# Mutating a helical minibinder against a nucleotidyltransferase-like protein

A surface that mixes hydrophobic side chains with asparagine, serine and histidine poses a chemical problem: a binder has to bury the nonpolar groups without depriving the polar ones of hydrogen bonds. This site, on a nucleotidyltransferase-like protein from Flavobacteriaceae, presented that mixture to a 74-residue minibinder.

Target sequence: MLFNNYKAAISILYHLLGANNFAITGSLADYKHLGEDVLINDIDVIIVHEEILERLNPYFKLNKNKEINYPSIPHIKRVYVYNILNIKIEIFLNEKFNEIEKCSFSGLSINFVNIIGRKKELLNFIDLSKKQKDMVRIVKYNKKLKRYNLKK

Starting binder: NDDEEEFFAFLAGLKQLLKKIRKRAPKKDRKDADELMKELDQIEKKGNYTDDDVEKAFREILRELFKLLKKLKQ

Folding the sequences together gives this model.
Amino acid sequence: MLFNNYKAAISILYHLLGANNFAITGSLADYKHLGEDVLINDIDVIIVHEEILERLNPYFKLNKNKEINYPSIPHIKRVYVYNILNIKIEIFLNEKFNEIEKCSFSGLSINFVNIIGRKKELLNFIDLSKKQKDMVRIVKYNKKLKRYNLKK
Amino acid sequence: NDDEEEFFAFLAGLKQLLKKIRKRAPKKDRKDADELMKELDQIEKKGNYTDDDVEKAFREILRELFKLLKKLKQ
Repeated sequence: MLFNNYKAAISILYHLLGANNFAITGSLADYKHLGEDVLINDIDVIIVHEEILERLNPYFKLNKNKEINYPSIPHIKRVYVYNILNIKIEIFLNEKFNEIEKCSFSGLSINFVNIIGRKKELLNFIDLSKKQKDMVRIVKYNKKLKRYNLKK
Repeated sequence: NDDEEEFFAFLAGLKQLLKKIRKRAPKKDRKDADELMKELDQIEKKGNYTDDDVEKAFREILRELFKLLKKLKQ
């Protein structure tokens, strides 16, 4: 069962950032697409306009602001980290939104990275994890990619 | 138990957010923020929560909190 903390944190993001200014990715998108047995840790968010973070800063501390320079994933420019209701929120600044769709979540219409987009992201992060020799992530991402490939 | 610990952490986070909302709020809206803070304190002091109690609190408290946030944007 998804904890109310996650629903509340997403509702806060929706209200502060605006529905069209962010998209949900990562394990929460996998939870939406693959089912309730998916483990959720962080909330992973994509934005395209860095300036919307000024809407969060009065209420939440920016814990991390780091330039991302992955040659194999050049469209990701920066990562920002916040905590909202004790949940780590990772916000990725991308050049544009790709492969997103509106989904109903907690009674709200929220952009999620769709199945096609998640498969592409998983492939990119598998490649990155291989270069980093992160065997735990390689196994985890391949398992999720396999689940997506079995889905109609 | 773990569910109660998560609920108390959630309430603490809401109280911190509400304090920041109150600080930015016009004087006329601070009474609403203070009343909501009292509700959060009362829920925090209550023991032996049911899942229905938690879900109702999340729904009711969040609705009021977002009403306050909307007023700040105007």

All structures, and the binding outcomes drawn from them, were computed rather than measured. Each design was compared with the parent, meaning the best design up to that point.

## A9L

A9L, in binder helix 1, was predicted to be neutral. Alanine had only grazed target Asn86, whereas leucine rested against it. Covering a polar loop residue apparently offered little, and Ala9 stayed.

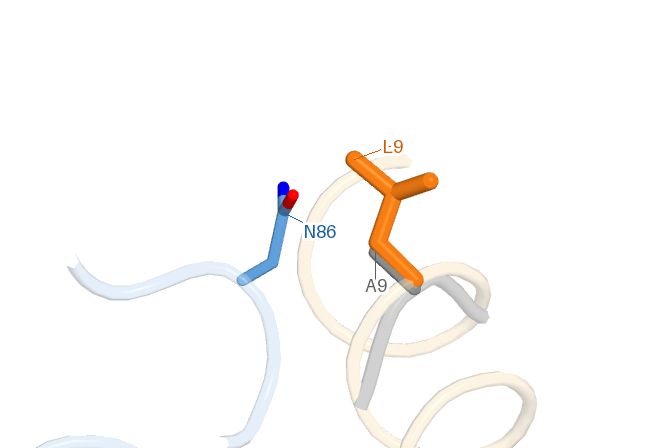
A9L beside target Asn86, with the old side chain gray, the new one orange and the target blue. In every panel, a dashed line is a polar contact in that particular model; the text follows the consensus of the predictions, so the two can differ.

## F66D

F66D, in helix 3, ranked better and became the parent. Phenylalanine had covered target Ser11, Ile12 and His15; aspartate kept only His15 but hydrogen-bonded to it, plausibly a better match for the imidazole. Hydrogen bonds also appeared from binder Lys20 to the target Tyr59 backbone and from binder Glu55 to target Asn4.

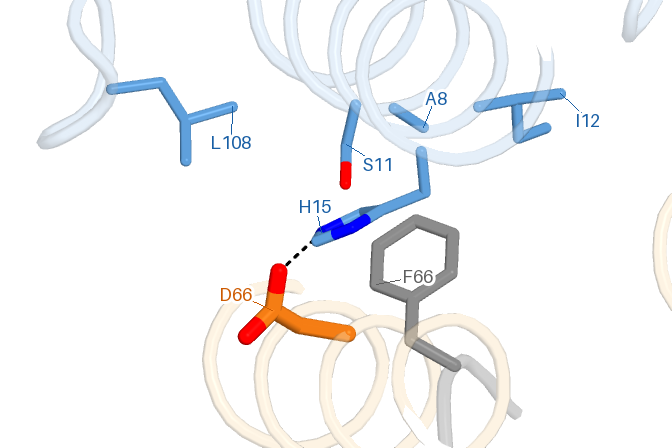
F66D with target Ser11, Ile12 and His15.

## E6R

Reversing a helix 1 charge with E6R left the ranking essentially unchanged. Both side chains lay against target Leu2, suggesting that their aliphatic stems served similarly. The parent kept Glu6.

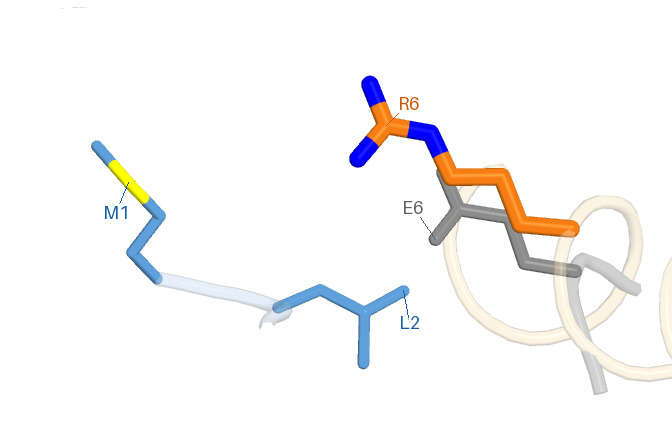
E6R with target Met1 and Leu2.

## F58Y

The calculation favored F58Y in helix 3, and it was carried forward. Tyrosine preserved the ring's contacts with target Asn4 and Asn5, reached Leu2 and hydrogen-bonded to Asn5. The hydroxyl probably satisfied that amide without sacrificing packing.

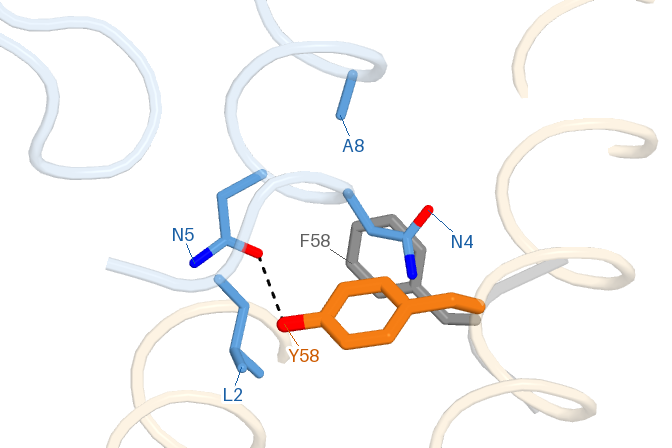
F58Y with target Leu2, Asn4 and Asn5.

## F10H

F10H, in helix 1, ranked far worse. Phenylalanine had sat against target Asn5, Ala8 and Leu85. Histidine hydrogen-bonded to Asn5 and the Leu85 backbone but lost Ala8. The new bonds apparently could not repay the loss of a larger, hydrophobic ring.

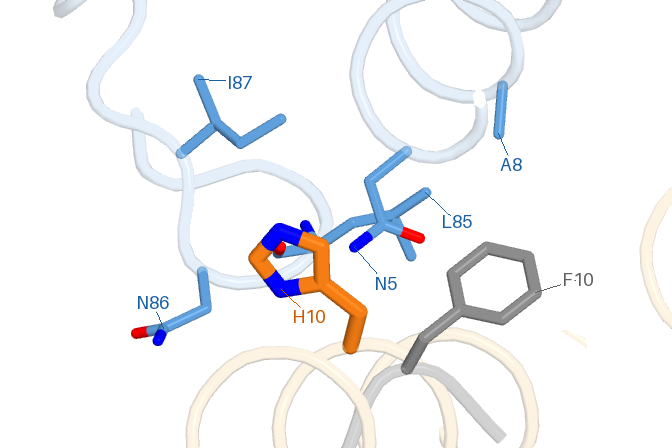
F10H with target Asn5, Ala8, Leu85 and Asn86.

## L65W/D66H

The helix 3 pair L65W/D66H was predicted to destabilize the complex severely. In the parent, Leu65 touched target Ile12 and Asp66 hydrogen-bonded to target His15. The mutant could not be placed reliably, so crowding by tryptophan and loss of the carboxylate remained untested explanations.

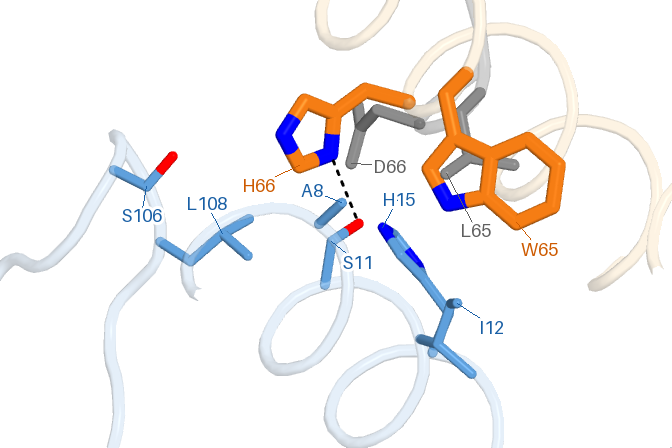
L65W/D66H with target Ala8, Ser11, Ile12 and His15.

## L62Y

L62Y, also in helix 3, was disfavored by the calculation. Tyrosine retained leucine's contacts with target Lys7 and Ala8, added Ser11 and hydrogen-bonded to the Ser106 backbone. These gains did not explain the decline.

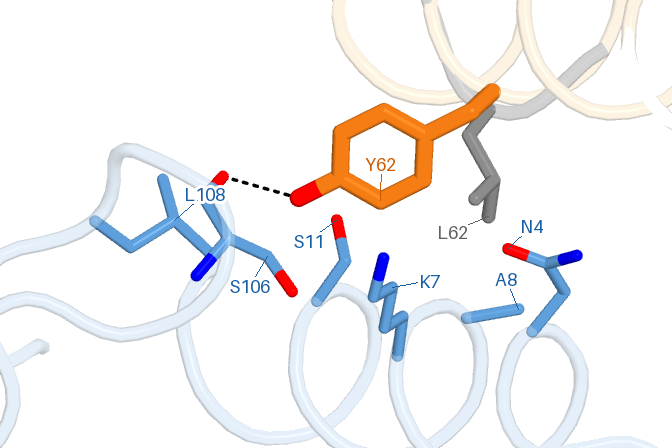
L62Y with target Lys7, Ala8, Ser11 and Ser106.

## E6F

With E6F, the design ranked worse. In this parent, glutamate hydrogen-bonded to the backbone of target Met1 and Leu2. Phenylalanine merely brushed target Asn5. Unlike glutamate or the tolerated arginine, a rigid nonpolar ring may have been unable to adapt to the target's N-terminus.

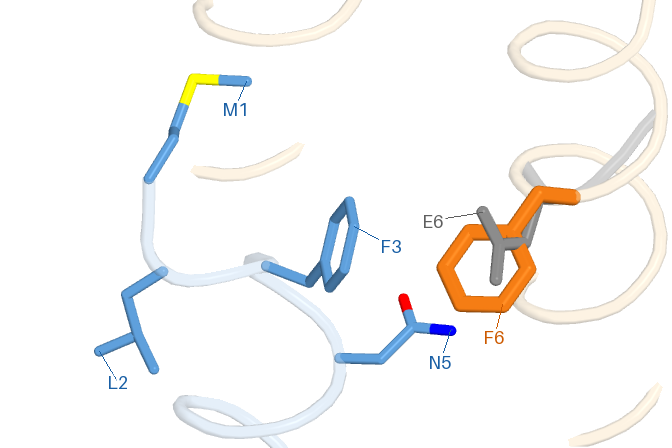
E6F with target Met1, Leu2 and Asn5.

## R24Y/L69E

R24Y/L69E was predicted to be strongly deleterious, and no dependable binding arrangement emerged. Binder Arg24 in helix 1 had contacted target Pro58 and Tyr59, while binder Leu69 in helix 3 met target Ile12 and His15. A charge beside Ile12 could have been costly, but neither mutation was tested alone.

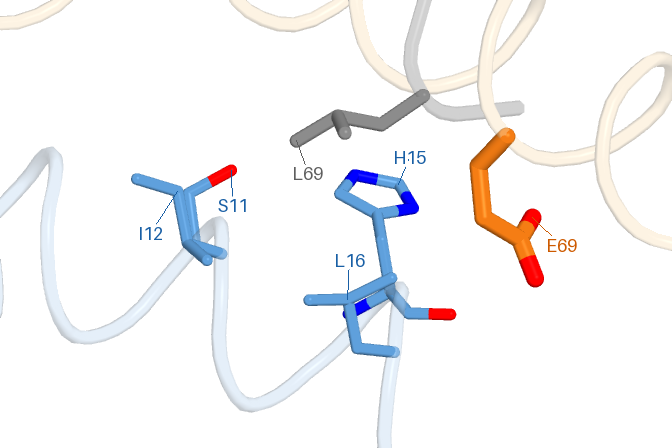
L69E with target Ile12, His15 and Leu16.

## E4R/L17F

E4R/L17F, both in helix 1, was predicted to stabilize the complex and became the parent. Binder position 4 made no persistent target contact before or after. Phe17 met the same target residues as leucine had: Ile12, Tyr59 and Phe60. Nearby, binder Leu14 regained contact with target Leu85. The ring may have filled this hydrophobic patch more fully, although the pairing left the credit unassigned.

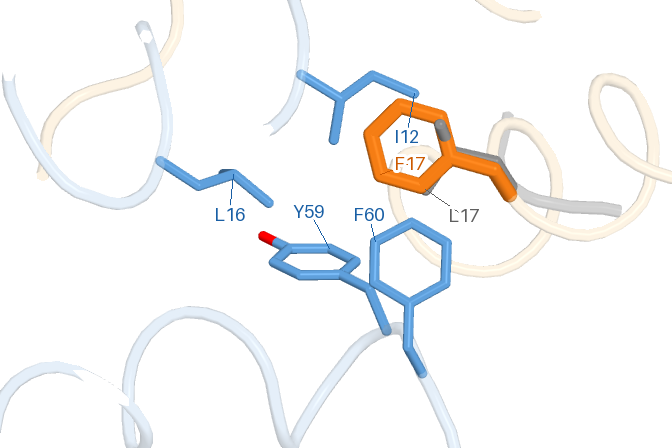
L17F with target Ile12, Leu16, Tyr59 and Phe60.

## L14A

The calculation disfavored L14A in helix 1. Leucine had leaned on target Leu85, which alanine scarcely reached, so lost hydrophobic contact was a likely cause. A hydrogen bond from the binder's Ala9 backbone to target Asn86 also disappeared.

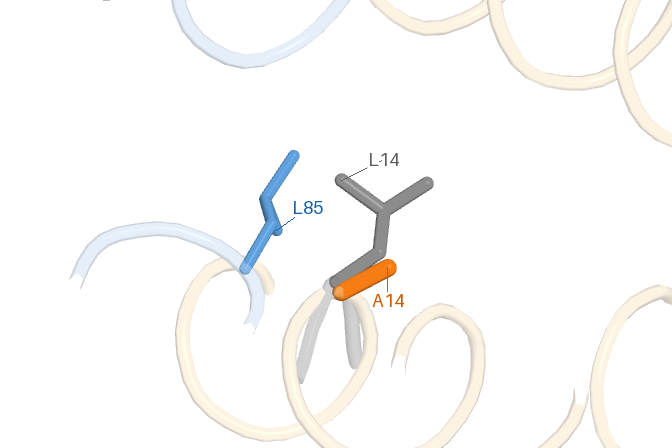
L14A with target Leu85.

## F17I

F17I ranked far below the parent. Isoleucine retained target Ile12 and Phe60 and picked up Leu85, but lost Tyr59. Both leucine and phenylalanine had reached that tyrosine, suggesting that the β-branched shape fitted poorly despite being hydrophobic.

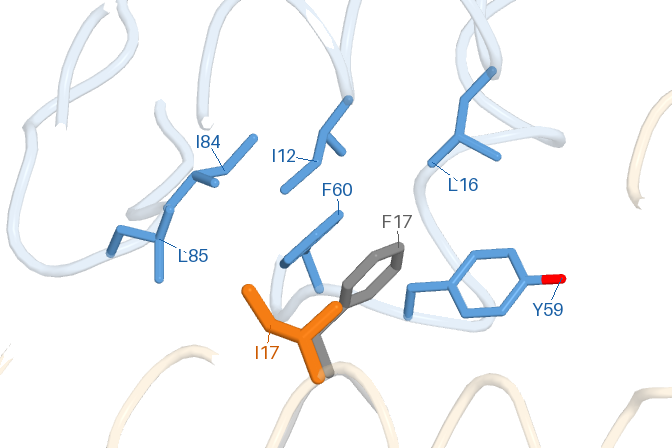
F17I with target Ile12, Tyr59, Phe60 and Leu85.

## L14A/Q74G

L14A/Q74G was predicted to be deleterious. Binder Ala14 again hardly reached target Leu85, and glycine at the binder's C-terminus gave up glutamine's contact with target Leu16. Since L14A alone had fared similarly, Q74G had no clear effect of its own.

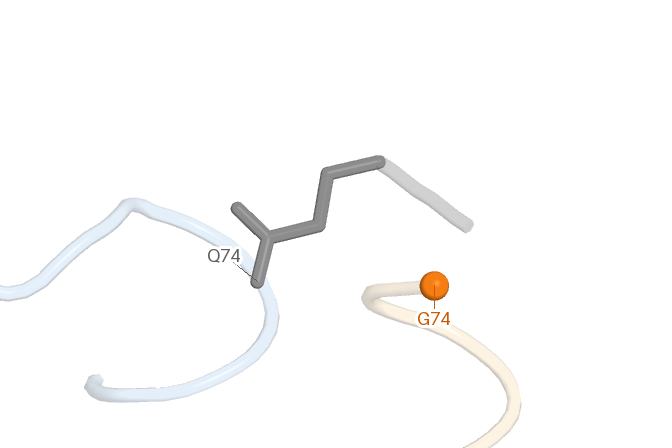
Q74G, with the old binder laid onto the new pose and no target residue close enough to draw.

## L62I

L62I made no appreciable difference to the ranking, so Leu62 stayed. Isoleucine kept target Asn4 and Ala8 while losing Lys7, suggesting that the lysine contact was dispensable.

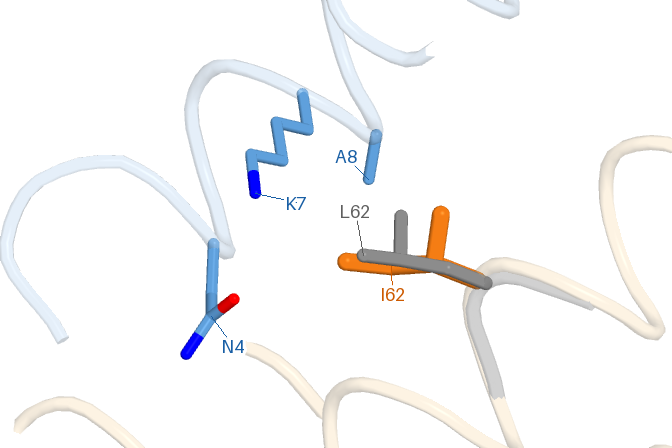
L62I with target Asn4, Lys7 and Ala8.

## F10Y/L14A

The F10Y/L14A design ranked worse. Tyrosine reproduced phenylalanine's contacts with target Asn5, Ala8 and Leu85, while alanine again largely withdrew from Leu85. The result resembled L14A alone, so the hydroxyl brought neither an evident rescue nor an evident penalty.

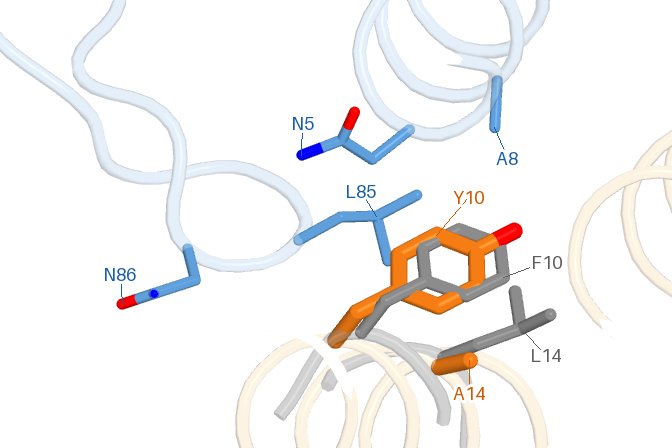
F10Y/L14A with target Asn5, Ala8, Leu85 and Asn86.

## K73F

K73F, at the end of helix 3, was predicted to be beneficial and was kept. The parent's lysine had no stable target partner, whereas phenylalanine settled against target Leu16, probably extending the hydrophobic interface. Binder Tyr58 also recovered its hydrogen bond to target Asn5, which had lapsed with E4R/L17F.

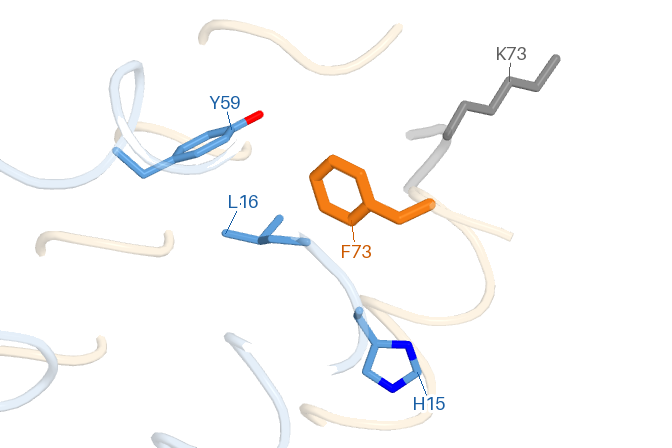
K73F with target His15, Leu16 and Tyr59.

## E4R/L17F/F58Y/F66D/K73F

The best design overall carried these five mutations. It ranked far better than the start, and its interface was predicted with confidence.

Final binder: NDDREEFFAFLAGLKQFLKKIRKRAPKKDRKDADELMKELDQIEKKGNYTDDDVEKAYREILRELDKLLKKLFQ

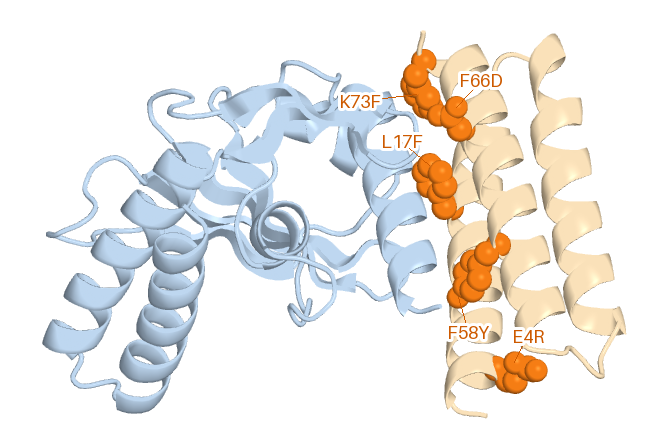
The final complex, with the target pale blue, the binder pale orange and side chains that differ from the start as orange spheres.

## What this target wants from a binder

The predictions favored a hydrophobic center: binder Phe10 against target Ala8 and Leu85, and binder Phe17 against target Ile12, Leu16, Tyr59 and Phe60. On helix 3, binder Leu62 (or isoleucine), Leu65 and Leu69 lined the target helix, and Phe73 covered target Leu16. Leucine was preferred over alanine at binder position 14, although it was not among the final contacts.

Around that center, the favored designs supplied hydrogen bonds: binder Asp66 to target His15, binder Tyr58 and Glu6 to target Asn5, binder Glu55 to target Asn4, and binder Lys20 to the target Tyr59 backbone.

The calculations argued against histidine at binder position 10, isoleucine at 17, phenylalanine at 6 and tyrosine at 62, as well as the pairs L65W/D66H and R24Y/L69E. An added hydrogen bond was not enough in itself, as F10H and L62Y showed; the side chain's size and shape apparently had to suit the site too.